Researcher: The target is pyrroloquinoline quinone biosynthesis protein PqqD from Alphaproteobacteria: MIGATSQPRLARGVRLQADRVRGGFNLLAPEHVLRVNASSVAILDLCDGQRSLDQIVDQLATNYAIDRDRIERDARALLDDLVARRMVEA

The starting nanobody is: QLQLVESGGGLVQAGGSLRLSCTASGFTLYMGWFRQGPGKEREFVASILLVWDRTYYADSVKGRFTISRDNAKNTLYLQMNSLKSEDTAVYYCAATRFSGGKFVGPEDYWGKGTRVTVSS

Computed backbone of the complex, before any changes:
């Protein structure tokens, strides 16, 4: 489970890529492609292995009129799932 | 419910310019322009990820079109220069709101479109 001090990053060989043909975004892994929404991209763009989850949530909350607790819950849910898929490391 | 209203379409000669606008009724995370020409599938034109001000362009419009925004007015713009006949299409504004936690994209919001006709 990702905690407030966890420092998530994309796993080796995993990349975000904009789909310049159909729009939107894909999360590319060596044997898998996962289509992701813009919310996931906003979170994953901050996952540099140096920012804590708390810092990621704070930065997103600064840019949105959305409750910080909601952003944190959604970010944890995304990142826990991607860790289970071995697409994110913390 | 997010509403998107496009404007700025019209008839223009090849080589000319047009500026499209799209006003959103609320906050958005990601906005973009798509287009559908006669008998073709809807295709991506340009988009902006508003959190980080990152822009993306289809290869066919890169260097000719510029996407920008006015956050105070919740308005997205598409400046279209050096227009060609193949740019003739209905142009749609699309947006995504923050939904968090989901990998598969949420339902996108779409405007009704604005028609652009480029005459030779």
């Amino acid at each position: 489970m990702i905690g407030a001090t966890s420092q998530p990053r994309l796993a080796r060989g995993v990349r975000l890529q904009a789909d310049r043909v159909r729009g939107g975004f894909n999360l590319l892994a060596p044997e898998h492609v996962l289509r992701v929404n813009a919310s996931s991209v906003a979170i994953l763009d901050l996952c540099d292995g140096q920012r804590s989850l708390d810092q990621i949530v704070d930065q997103l909350a600064t840019n949105y009129a959305i409750d910080r607790d909601r952003i944190e819950r959604d970010a944890r849910a995304l990142l826990d799932d991607l860790v289970a898929r071995r697409m994110v490391e913390a | 419910q997010l509403q998107l209203v496009e404007s700025g379409g019209g008839l223009v000669q090849a080589g000319g310019s047009l500026r499209l606008s799209c006003t959103a009724s609320g906050f958005t995370l990601y906005m973009g322009w798509f287009r559908q020409g006669p008998g073709k599938e809807r295709e991506f034109v340009a988009s902006i990820l508003l959190v980080w001000d990152r822009t993306y362009y289809a290869d066919s419009v890169k260097g000719r079109f510029t996407i920008s925004r006015d956050n105070a007015k919740n308005t997205l713009y598409l400046q279209m220069n050096s227009l060609k006949s193949e740019d003739t299409a209905v142009y749609y504004c699309a947006a995504t709101r923050f939904s968090g936690g989901k990998f598969v994209g949420p339902e996108d919001y779409w405007g009704k479109g604005t028609r652009v006709t480029v005459s030779s």

Modeller: All structures and binding outcomes here are computed predictions, not laboratory measurements.

Researcher: Numbering each chain sequentially, binder F98 in the CDR3 loop rests against target S39, I66, I71 and D74. Should I expect F98S to boost binding?

Modeller: No, expect a decline. The variant cannot be placed reliably on the target, so its contacts are unknown. Serine is probably too small and polar to cover the isoleucines. The start remains the working design.

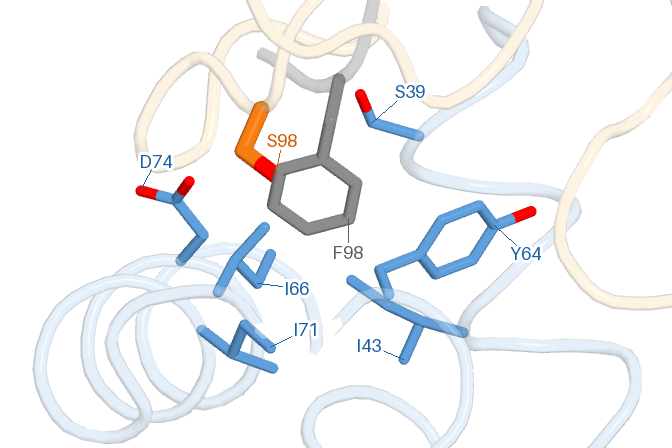
F98S near target S39, I43, Y64, I66, I71 and D74, with the old side chain gray, the new one orange and target residues blue. In every panel, a dashed line is a polar contact in that particular model; the text goes by what most predictions agree on, which may be fewer bonds.

Researcher: Binder R54 in CDR2 forms a salt bridge with target D45, and G101 in CDR3 grazes target D74. R54H+G101L: good idea or bad idea?

Modeller: Bad idea; predicted binding drops, and no dependable pose emerges. Mostly neutral histidine may forfeit the charge pair, or leucine may restrict the loop, but their effects cannot be separated.

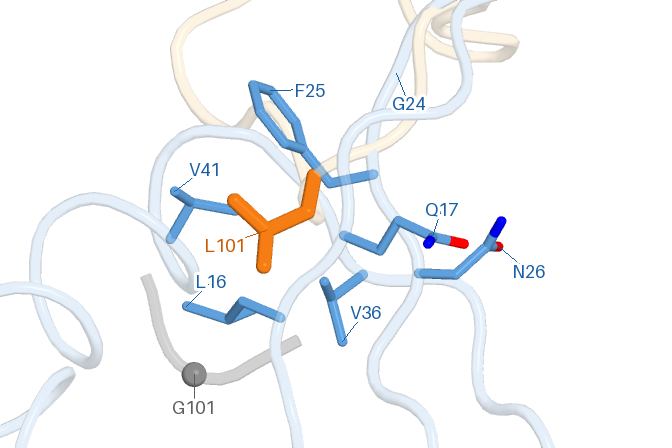
G101L laid onto the working design's pose, with target L16, Q17, G24, F25, N26, V36 and V41.

Researcher: Does R54Q alone, at that same bridge to target D45, tend to improve or spoil binding?

Modeller: It tends to spoil it in the prediction. The new contacts are uncertain, but glutamine can hydrogen-bond and lacks a charge, which suggests that polarity alone is not enough opposite D45.

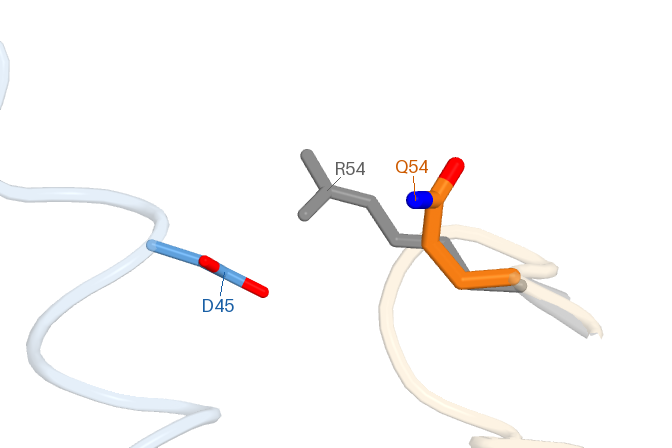
R54Q laid onto the working design's pose, with target D45.

Researcher: Binder Y30 in CDR1 hydrogen-bonds to the target's G24 backbone and lies against F25 and A38. Binder G100 in CDR3 skims target S39 and D74. Tell me what Y30L+G100T does to affinity.

Modeller: It lowers predicted affinity and leaves the pose unresolved. Leucine lacks tyrosine's ring and hydroxyl, while threonine limits backbone flexibility. Either could be responsible.

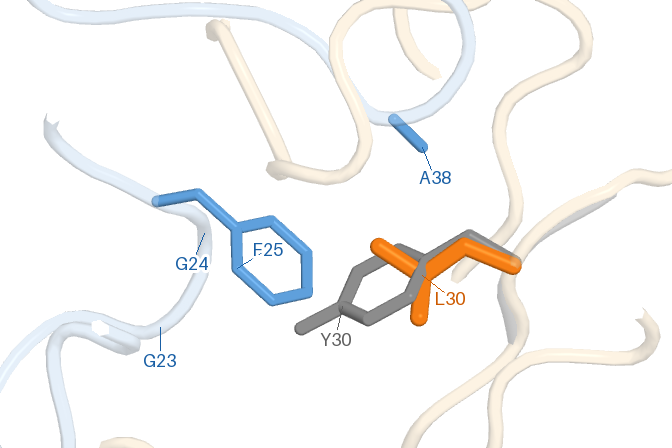
Y30L laid onto the working design's pose, with target G23, G24, F25 and A38.

Researcher: Binder K102 in CDR3 uses its backbone to hydrogen-bond with target N37. Would you expect Y30I+K102D, which also replaces that tyrosine, to help the binder engage?

Modeller: No, it is expected to hinder engagement. There is no trustworthy placement to inspect. Aspartate could in principle keep a backbone bond, so the charge reversal cannot be judged with the tyrosine also gone.

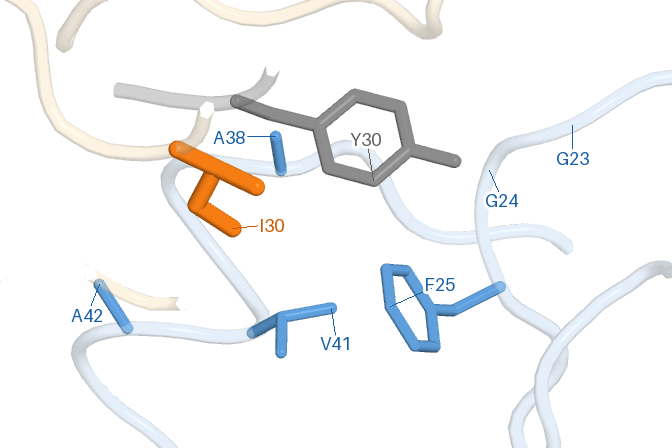
Y30I with target G23, G24, F25, A38, V41 and A42.

Researcher: Should I expect Y30I by itself, where tyrosine meets target G24, F25 and A38, to boost binding?

Modeller: No, expect a decline even without K102D. The pose is again uncertain. A hydrophobic side chain alone seems insufficient here, although this doesn't tell us whether the ring or the hydroxyl matters more.

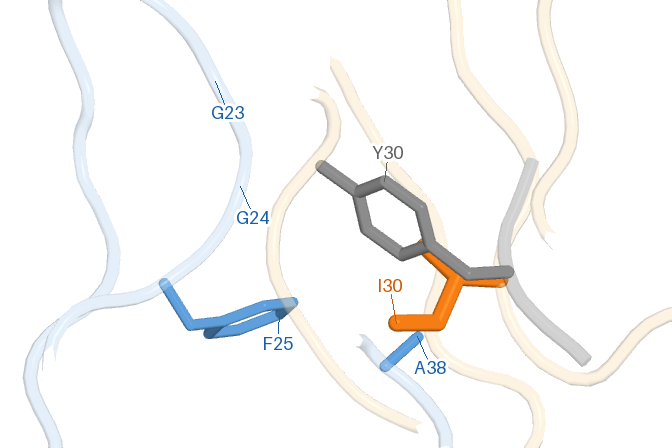
Y30I laid onto the working design's pose, with target G23, G24, F25 and A38.

Researcher: Binder Y56, at the edge of CDR2, sits against target A18 and F25, while R54 pairs with target D45. Is R54H+Y56N a good idea or a bad one?

Modeller: A bad one; modelled binding drops, with no clear bound arrangement. The pair plausibly gives up both a salt bridge and aromatic packing against the target's strands, though each one's share is unknown.

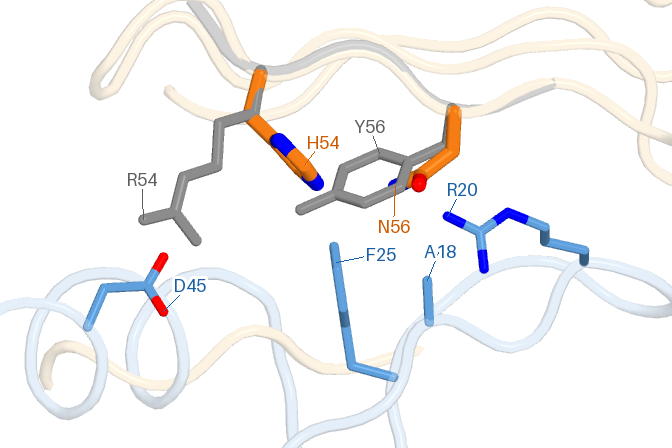
R54H+Y56N laid onto the working design's pose, with target A18, R20, F25 and D45.

Researcher: Binder L29 in CDR1 touches target A38, S39 and Y64, and neighbouring Y30 shares the A38 contact. Tell me what L29V+Y30H does to affinity.

Modeller: It lowers computed affinity, and the new contacts cannot be assigned. Both replacements are shorter, so one or both may fail to reach their partners.

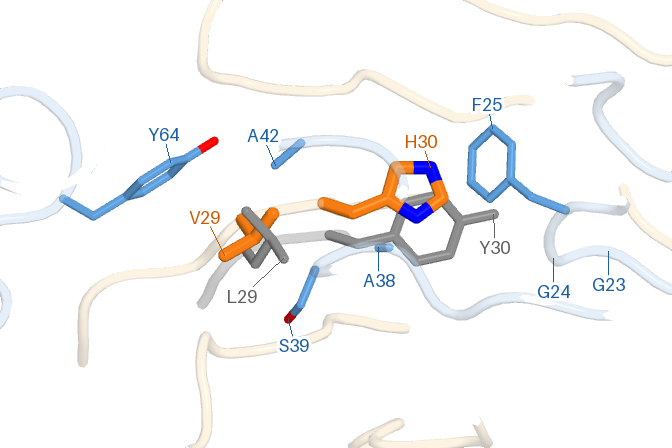
L29V+Y30H with target G23, G24, F25, A38, S39, A42 and Y64.

Researcher: R54Y+F98K replaces the partner of target D45 and the ring against target I66 and I71. Would you expect it to help?

Modeller: No, it should hinder engagement, according to the prediction. With no settled pose, I can only infer that tyrosine cannot replace the charge, or that lysine suits the isoleucines poorly despite target D74 nearby.

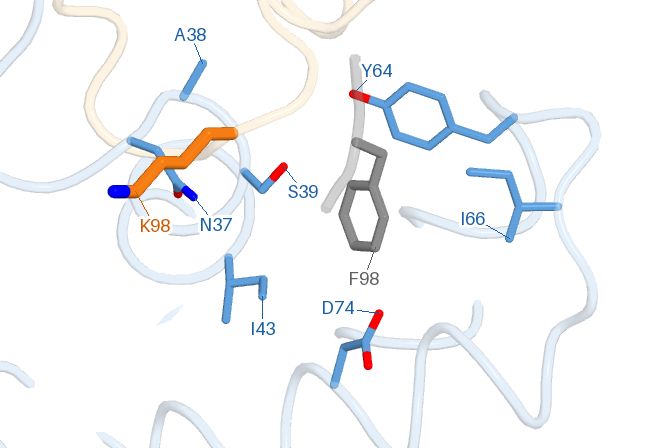
F98K laid onto the working design's pose, with target N37, A38, S39, I43, Y64, I66 and D74.

Researcher: Binder L49 in CDR2 only brushes target A38, V41 and D45. Does L49N tend to improve or spoil binding?

Modeller: It is predicted to spoil it, so the start is still the working design. No reliable pose results, and such light contacts don't explain the loss. Perhaps leucine supports the loop, or asparagine is costly to bury there.

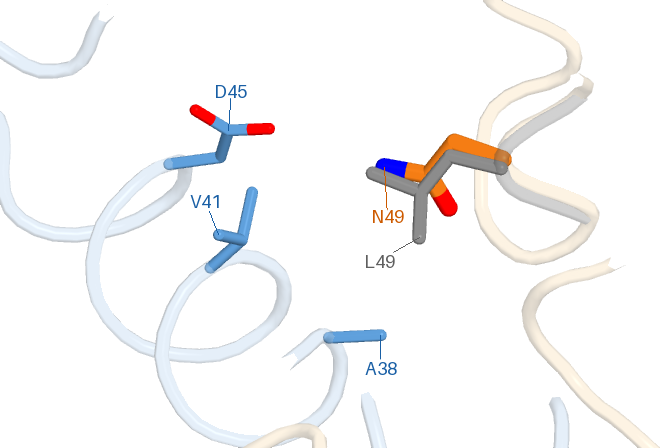
L49N laid onto the working design's pose, with target A38, V41 and D45.

Researcher: Back at the binder ring facing target S39, I66, I71 and D74, tell me what F98W does to affinity.

Modeller: It raises predicted affinity, and F98W enters the working design. Tryptophan keeps those contacts, reaches target I43 and Y64, and hydrogen-bonds to D74. Its larger ring probably fills this mostly hydrophobic site better while offering an NH to the aspartate, a combination that serine and lysine lack.

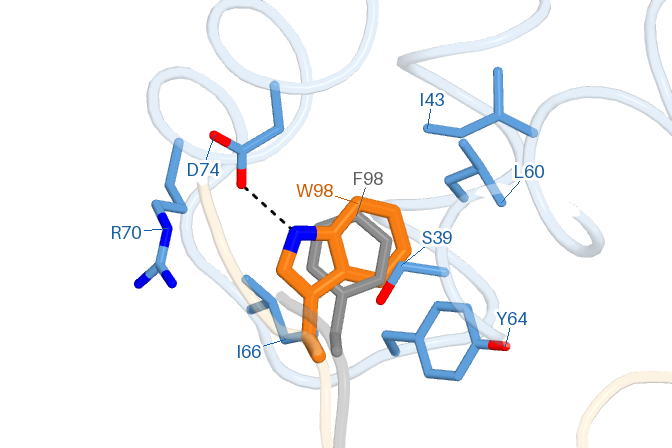
F98W with target S39, I43, L60, Y64, I66, R70 and D74.

Researcher: In this working design, binder F103 in CDR3 leans on target L78 and shares a backbone-to-backbone hydrogen bond with target N37. Would you expect F103K to help engagement?

Modeller: No, it is expected to hinder it severely, so F103 stays. The variant has no credible placement. A likely cost is putting a charge where a ring covered a hydrophobic part of the target's helix.

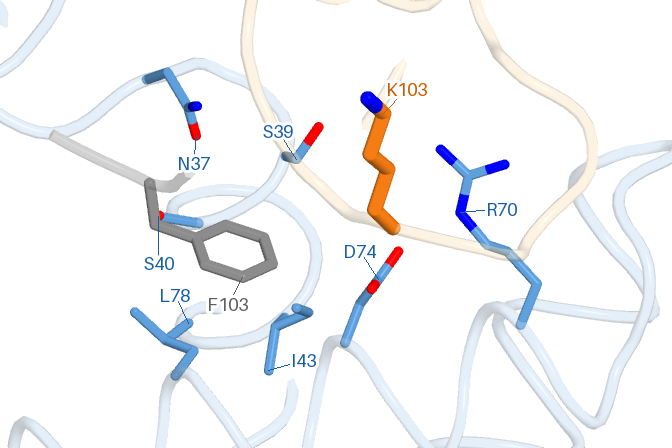
F103K laid onto the working design's pose, with target N37, S39, S40, I43, R70, D74 and L78.

Researcher: Binder W98 sits among the target's isoleucines, and F103 against its L78. Should I expect W98G+F103G to boost binding?

Modeller: No, expect a decline. G98 makes only glancing contact with target S39, I66 and D74. G103 keeps the backbone bond to target N37 and adds one to S40, but loses L78.

Elsewhere, binder F27 gains contact with target I66, and binder L50 meets target Y64 through packing and a backbone bond. Binder L29 loses target A38, and binder S99 loses its bonds to target N37 and S39. The binder seems to resettle without making up for the missing rings.

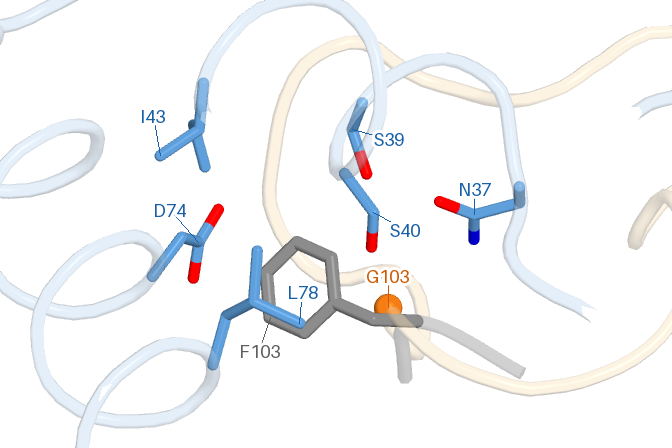
F103G with target N37, S39, S40, I43, D74 and L78.

Researcher: Binder S99 in CDR3 hydrogen-bonds to target N37 through its side chain and to S39 through its backbone. S99A: good idea or bad idea?

Modeller: Neither, really. Predicted binding holds about steady, and the working design keeps serine. Alanine retains the backbone bond and loses the one to N37, which suggests the hydroxyl adds little.

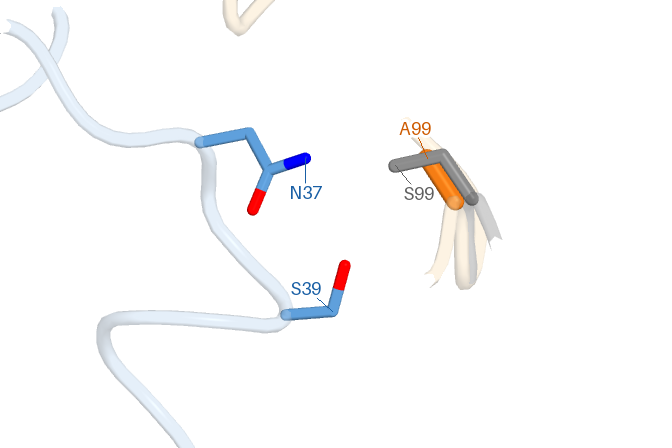
S99A with target N37 and S39.

Researcher: Binder R54 pairs with target D45, and P106 in CDR3 just reaches target R35. Does R54K+P106D tend to improve or spoil binding?

Modeller: It improves predicted binding greatly, and both changes join the working design. K54 preserves the salt bridge. D106 nestles against target N37, hydrogen-bonding to it and to the A38 backbone. Those polar contacts are a plausible explanation, but neither change is tested alone, so the gain belongs to the pair.

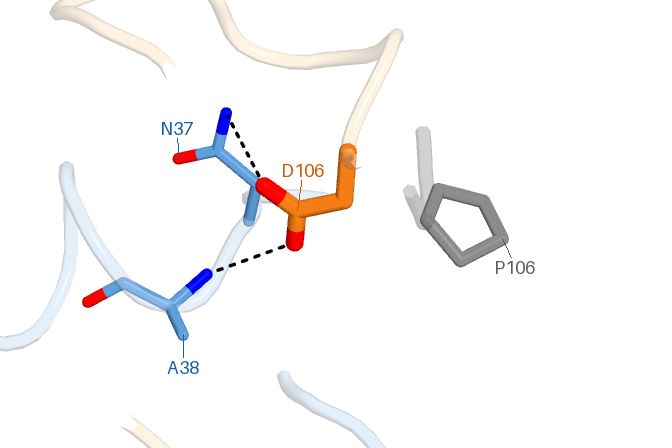
P106D with target N37 and A38, the previous binder laid onto the new pose.

Researcher: Binder T28 in CDR1 lightly contacts target Y64, as T96 at the base of CDR3 does target A38. Tell me what T28P+T96S does to affinity.

Modeller: It raises modelled affinity, and both changes are kept. Their own contacts remain slight, but binder F27 gains a backbone hydrogen bond to target Y64, and binder L49 now presses against target V41. The effect may be indirect, with proline restraining CDR1 or the smaller serine letting the loops settle.

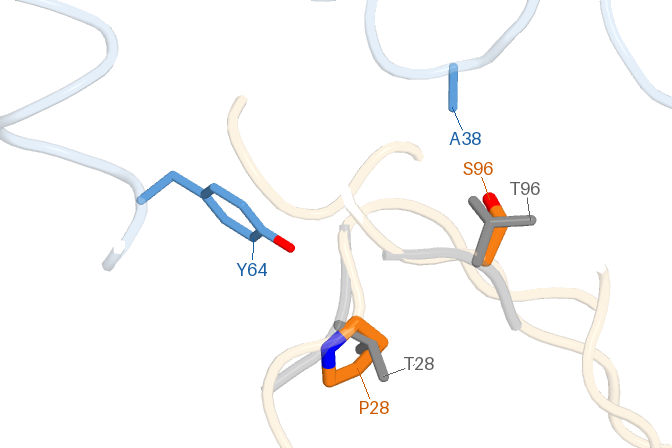
T28P+T96S with target A38 and Y64.

Researcher: Which design comes out best overall?

Modeller: The one carrying T28P+R54K+T96S+F98W+P106D, which has a confidently modelled interface and is predicted to bind far better than the start: QLQLVESGGGLVQAGGSLRLSCTASGFPLYMGWFRQGPGKEREFVASILLVWDKTYYADSVKGRFTISRDNAKNTLYLQMNSLKSEDTAVYYCAASRWSGGKFVGDEDYWGKGTRVTVSS

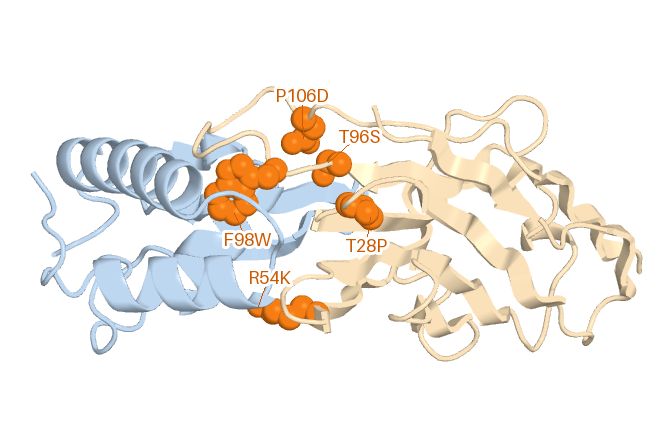
The whole final complex, with the target pale blue, the binder pale orange and side chains that differ from the start as orange spheres.

Researcher: What does this target want from a binder?

Modeller: The predictions favor aromatic side chains against its helices. Tryptophan is the best residue tried at binder position 98, covering target I43, L60, Y64, I66 and I71 while bonding to D74. Binder F103 ends up against target L34, L78, D81, L82 and R85. Binder W52 also lies along the helices, though no trial tests it.

By the target's strands, the predictions favor tyrosine at binder position 30, for packing on F25 and bonding to the G24 backbone. They also favor leucine over asparagine at 49. Binder L29 and Y56 supply further packing, but are only changed in pairs.

Opposite target D45, they favor a positive residue at binder position 54. Lysine there does well together with aspartate at 106, which in the final model forms a salt bridge with target R35. Binder P28 and S96 are likewise favored as a pair, while position 99 accepts serine or alanine.

The predictions argue against removing the charge at 54, making 30 aliphatic, shrinking 98 or putting lysine at 103.